Nanobody mutations against ribonuclease VapC

The target is ribonuclease VapC from Thermodesulfobacteriota: MNVLIDTSAWIDFFRNTDGAAGDLVADLIRLDRAYLTGPVMAELLHGVRSKREATQLHSVFATIPVLEISQKDWIATGNTLHTLRKKGLTIPLTDVLIASVAIANNMPILTLDKHFRHLSAECIQIP

The starting nanobody, numbered sequentially along its chain: QVQLQESGGGLVQAGGSLRLSCAASGNLSSIRLIGWYRQAPGKEREFVAAIILDSIPVYADSVKGRFTISRDNAKNTVYLQMNSLKPEDTAVYYCASNLDTYWGQGTQVTVSS

However plausible they look, all structures and binding effects here are computed, not measured.

Step 1 makes L53→I, V58→I, S97→R and D100→R in the starting nanobody, and is predicted to be very harmful. In the parent, L53 rests against target F13, A26, I29 and R30, and D100 forms a salt bridge with target R52. Arginine at 100 might repel R52, but the variant has no reliable placement to show this.

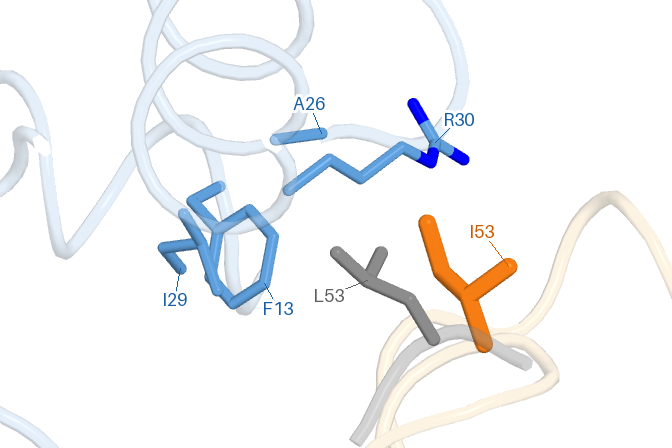
L53→I overlaid on the parent's pose, with the old side chain gray, the new one orange, and target F13, A26, I29 and R30 blue. The close-ups each come from a single predicted structure, whose polar contacts are dashed; some don't hold up in repeat predictions, and the text doesn't count them.

Step 2, R32→M with L99→I, is predicted to weaken binding. The parent's R32, in CDR1, hydrogen-bonds to the target backbone at F13, T17 and G22 and pairs with target D23, while L99 lies against target F14 and L57. The new pose is uncertain, but losing arginine's charge and hydrogen-bond donors is a plausible cost.

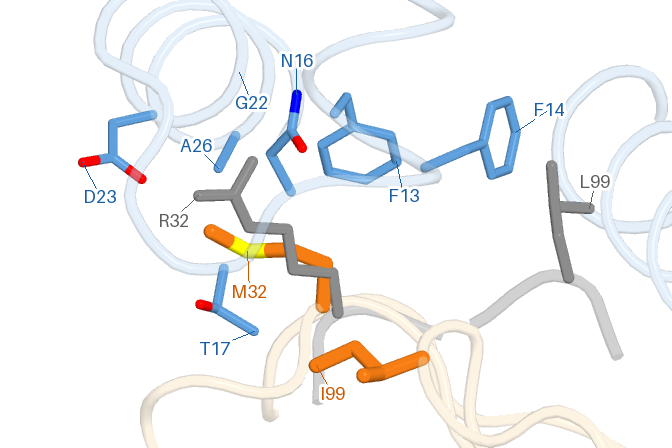
R32→M and L99→I near target F13, F14, T17, G22 and D23.

Step 3 introduces N98→Y and T101→D in CDR3, and is predicted to be helpful. N98 only grazes target F14 and Q56, whereas Y98 settles against F14, E53, Q56 and L57, largely taking over from binder L99. The ring probably fills this partly hydrophobic patch better. D101 makes slight contact with target R52. Both mutations carry forward.

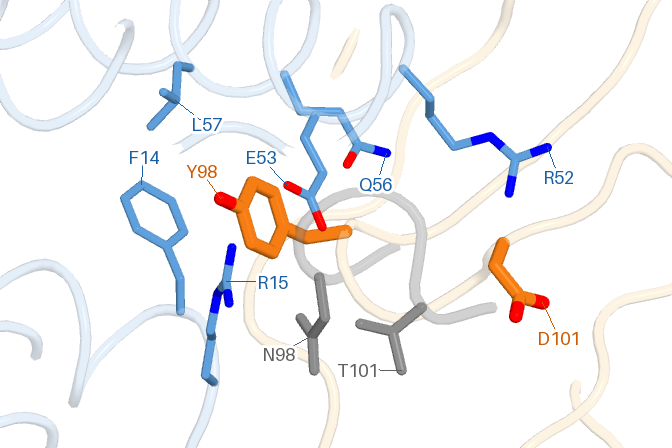
N98→Y and T101→D with target F14, R52, E53, Q56 and L57.

Step 4 combines R32→D, I52→T, Y98→N and Y102→W, and is predicted to bind much worse. No dependable complex emerges. Aspartate at 32 would face the like charge of target D23, and asparagine at 98 gives up the ring beside target F14; either could contribute.

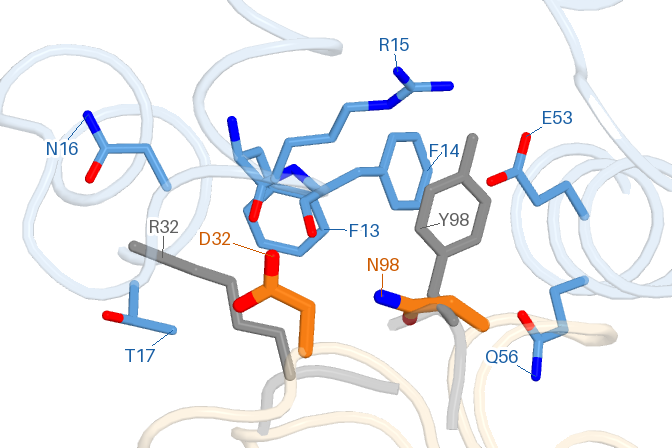
R32→D and Y98→N overlaid on the parent's pose, with target F13, F14, T17 and Q56.

In step 5, S30→Q and L33→N are predicted to be very damaging. The parent's S30 only brushes target T17, but L33 leans on target Q56 and V60. A polar amide may be a poor partner for that valine, though the variant's position is unresolved.

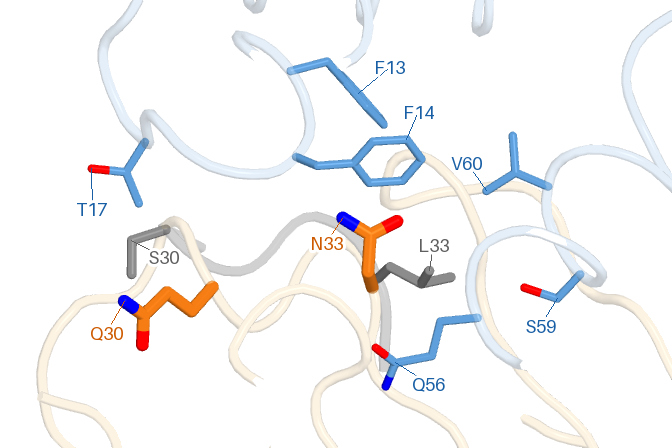
L33→N and S30→Q overlaid on the parent's pose, with target T17, Q56 and V60.

Step 6, R32→Q with D101→N, is predicted to weaken binding greatly. Both mutations remove a charge, one paired with target D23 and one at the edge of target R52. Glutamine can still donate hydrogen bonds, which hints that these alone are not enough at 32, but there is no trustworthy pose to check.

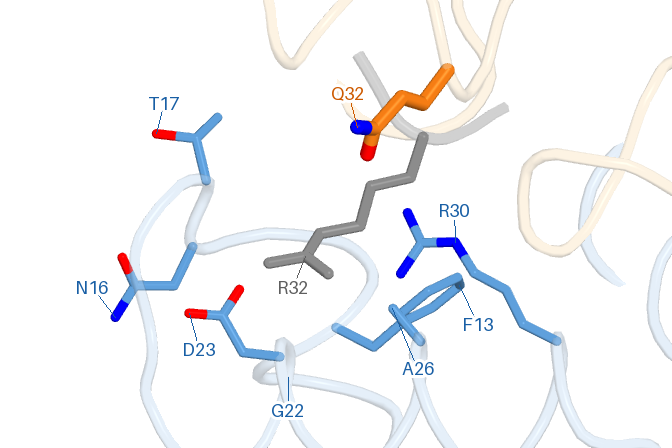
R32→Q overlaid on the parent's pose, with target F13, N16, T17, G22 and D23.

Step 7 makes R32→K and L33→V, and is predicted to be tolerated, with no clear gain. K32 keeps hydrogen bonds to the target backbone at F13 and N16 but loses the D23 salt bridge. V33 still meets target Q56, though not V60. Preserving positive charge and hydrophobicity may suffice. The parent stays.

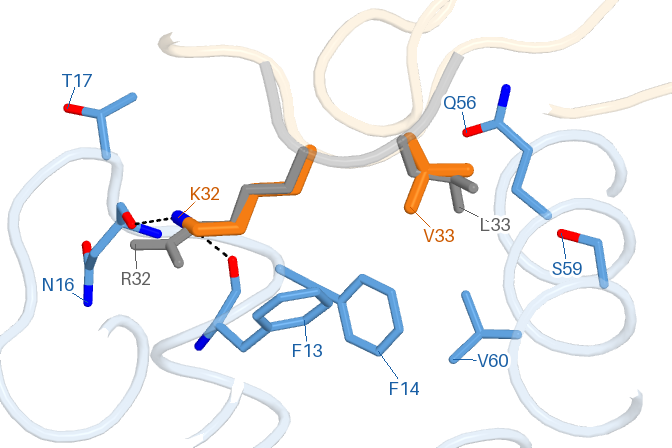
R32→K and L33→V beside target F13, N16, Q56 and V60.

In step 8, the CDR2 mutations I52→L and I56→S are predicted to be very harmful. The parent's I52 touches target V60 and T63, and I56 also covers T63. Serine removes much of that nonpolar cover, while leucine changes only the shape. With no reliable pose, their effects cannot be separated.

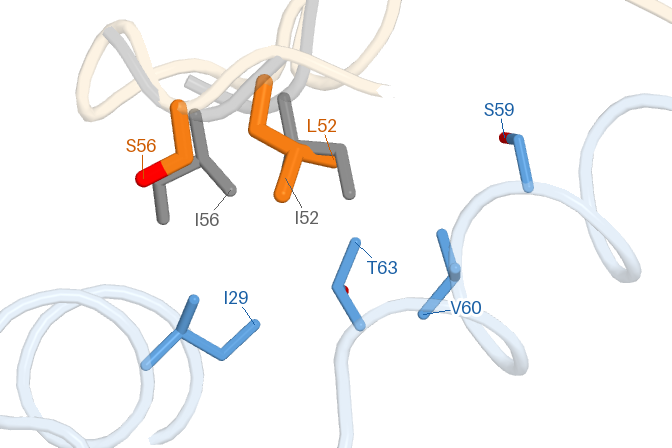
I52→L and I56→S overlaid on the parent's pose, with target I29, V60 and T63.

Step 9, L53→R with Y98→R, is predicted to bind far worse. The parent's L53 and Y98 lie against target F13 and F14, respectively. Burying charges beside these rings is probably costly, although the variant cannot be placed with confidence.

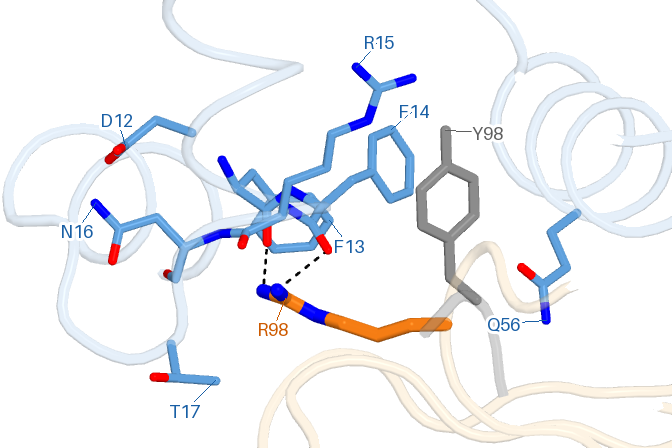
Y98→R near target F13, F14, R15 and Q56.

Step 10 brings S30→R, D54→E, S55→T and V58→T, and is predicted to strengthen binding. Binder R30 forms salt bridges with target D18 and D23 and a hydrogen bond to the T17 backbone. E54, longer than aspartate, now pairs with the target's own R30. Binder T55 has no lasting contact, and T58 meets target S59 just as valine does. The new charge pairs seem the likeliest benefit, despite binder R32 losing its hydrogen bonds to target T17 and G22. All four mutations are kept.

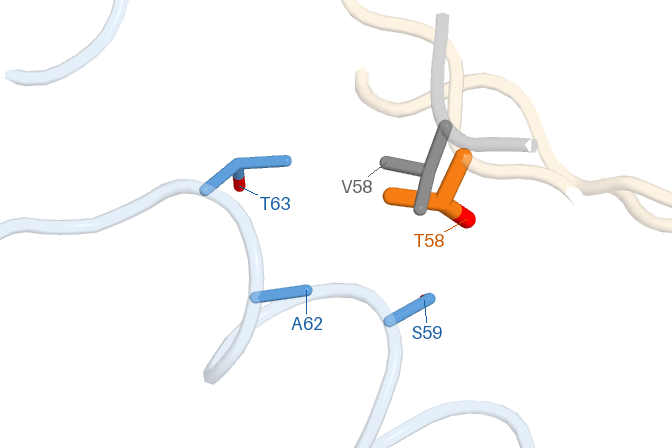
V58→T beside target S59, A62 and T63.

In step 11, E54→F and Y98→L are predicted to be highly damaging. Phenylalanine cannot keep the salt bridge to target R30, and leucine lacks the flat ring that meets target F14, E53 and Q56. Either loss could matter, and the bound arrangement is uncertain.

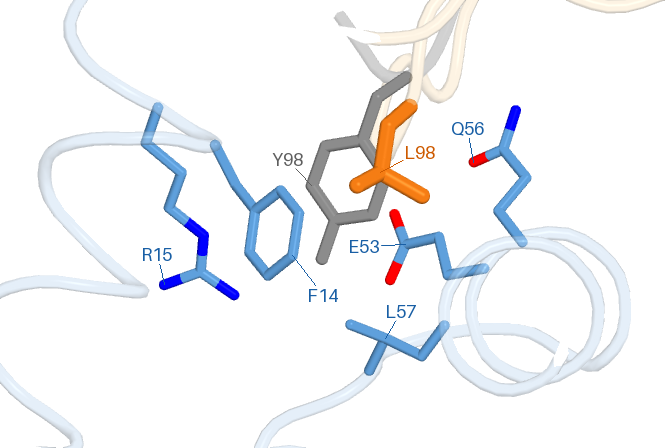
Y98→L with target F14, E53, Q56 and L57.

Step 12 combines L33→G, A50→N, I52→N and Y98→L, and is predicted to weaken binding sharply. In the parent, L33 and Y98 both touch target F14 and Q56, and I52 covers target V60 and T63. Removing so much nonpolar surface may be why no convincing complex forms.

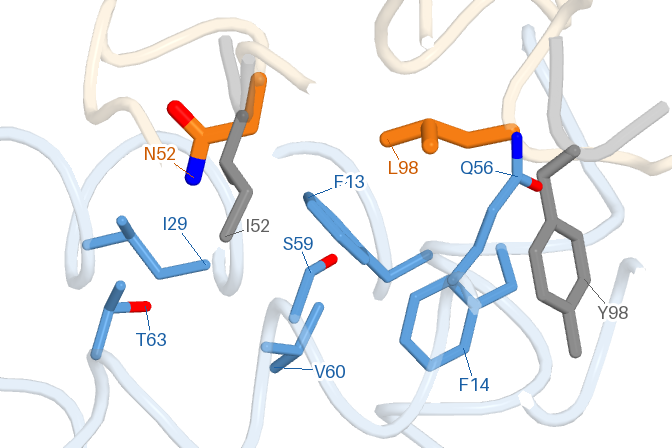
Y98→L and I52→N overlaid on the parent's pose, with target F14, Q56, V60 and T63.

Step 13, I52→L with Y102→R, is predicted to be advantageous. L52 keeps target V60 and trades T63 for the more hydrophobic F13 and I29, which plausibly suit leucine. Position 102 bonds to target R52 through its backbone before and after. Both mutations join the parent. I52→L also appears in step 8, so suspicion there shifts toward I56→S, though the backgrounds differ.

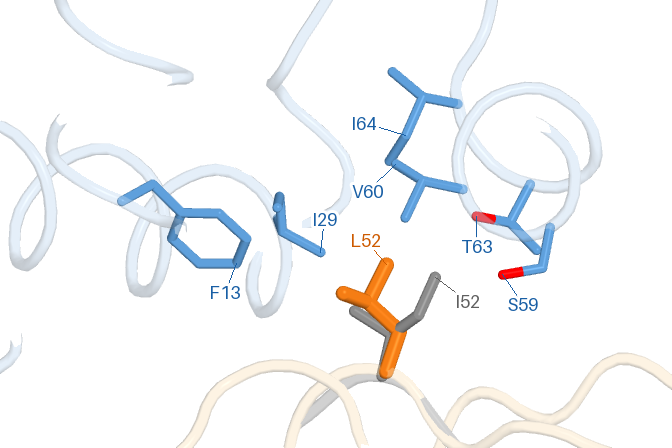
I52→L among target F13, I29, V60 and T63.

Step 14 makes A50→Y, L52→V, L53→S and E54→Q, and is predicted to bind much worse. Y50 gains a hydrogen bond to target T63, but V52 loses target F13 and V60, S53 only skims target A26, and Q54 drops the salt bridge to target R30. The lost hydrophobic cover and charge pair appear to outweigh the gain.

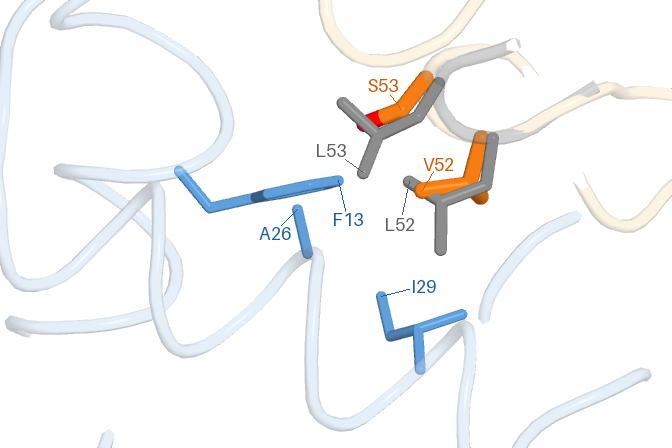
L52→V and L53→S, with the parent overlaid on the new pose, near target F13, A26 and I29.

In step 15, R32→K and L99→V are predicted to be harmless but no improvement. K32 stays against target F13 without arginine's hydrogen bond or D23 salt bridge, and V99 loosens the contact with target R15. As in step 7, that salt bridge seems dispensable when the charge remains. Neither mutation is kept.

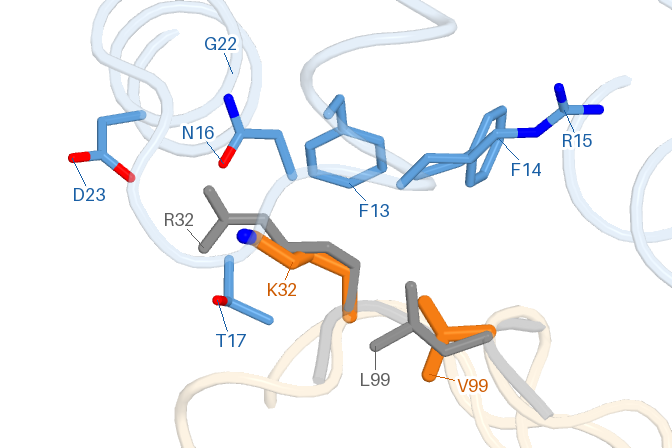
R32→K and L99→V near target F13, F14, R15 and D23.

Step 16, P57→G with L99→V, is predicted to leave binding about the same. G57 loses a marginal contact with target T63, and V99 only brushes target F14, R15 and R49. Neither original side chain appears essential here, and the parent stays.

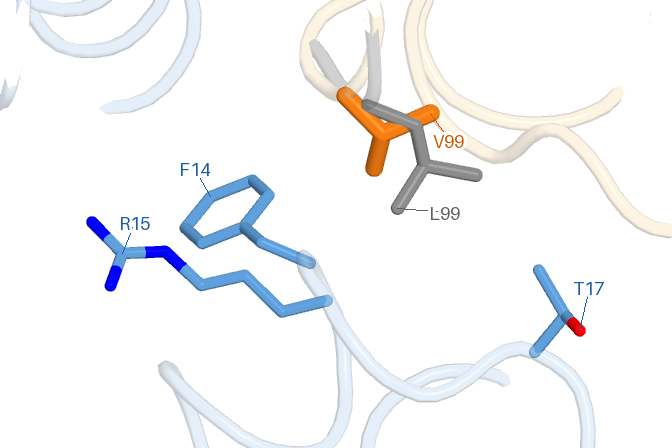
L99→V beside target F14, R15 and T17.

Step 17 introduces R30→V, L53→H, Y98→W and D101→E, and is predicted to be very harmful. Valine cannot pair with target D18, histidine brings polarity to target F13 and I29, and tryptophan may be too bulky beside target F14 and L57. Without a dependable pose, these remain guesses.

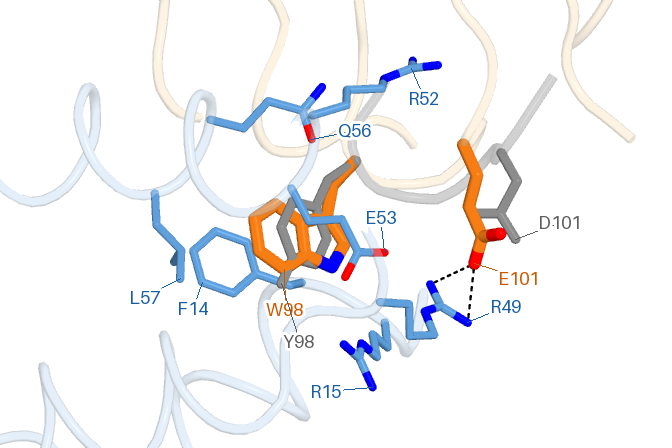
Y98→W and D101→E with target F14, R52, E53, Q56 and L57.

In step 18, R32→Y and L33→R are predicted to weaken binding severely. The variant's placement is unclear, but it removes a positive charge near target D23 and adds one where leucine meets target V60, probably suiting neither spot.

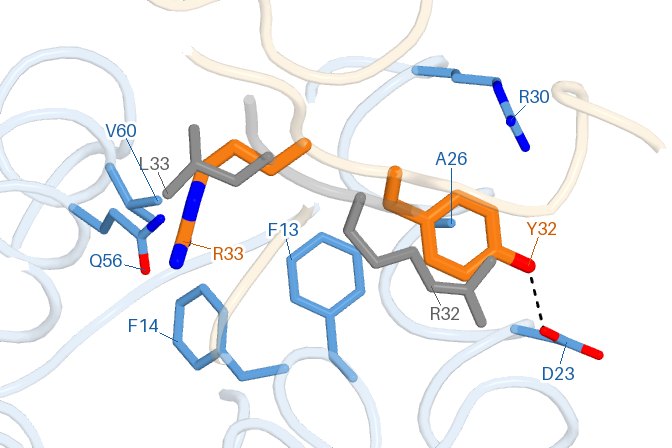
R32→Y and L33→R near target F13, D23, Q56 and V60.

The best design comes from step 13 and carries S30→R, I52→L, D54→E, S55→T, V58→T, N98→Y, T101→D and Y102→R. Its interface is modelled with confidence, and it is predicted to bind far better than the start.

Its sequence: QVQLQESGGGLVQAGGSLRLSCAASGNLSRIRLIGWYRQAPGKEREFVAAILLETIPTYADSVKGRFTISRDNAKNTVYLQMNSLKPEDTAVYYCASYLDDRWGQGTQVTVSS

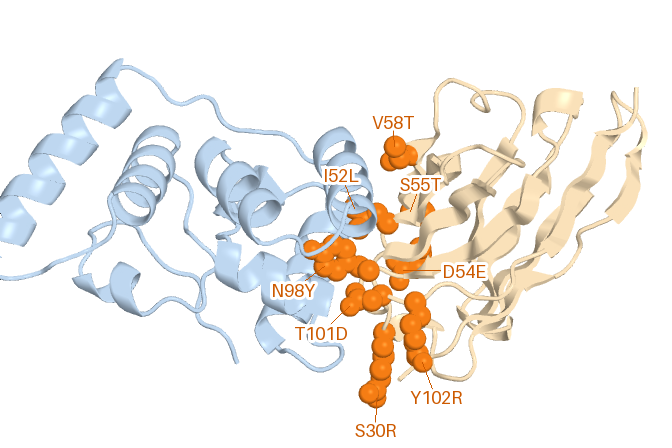
The final complex, with the target pale blue, the binder pale orange and side chains that differ from the start as orange spheres.

Against this target, the predictions favor a hydrophobic center bordered by complementary charges. On the binder, that means leucines at 52 and 53 over target F13 and I29, an aliphatic residue at 33 near target Q56 and V60, probably isoleucine at 56 against target T63, and tyrosine at 98 against target F14, E53, Q56 and L57. Around these, they favor arginine or lysine at 32, arginine at 30 facing target D18, and glutamate at 54 facing target R30. Binder positions 100 to 102 hold target R52 through backbone hydrogen bonds, while 57 and 99 accept the smaller residues tried.

The predictions disfavor a neutral or acidic residue at 32, polar or charged residues at 33, 52, 53 and 56, and the replacements tried for Y98. Because every step changes several residues, each single-position preference is an inference.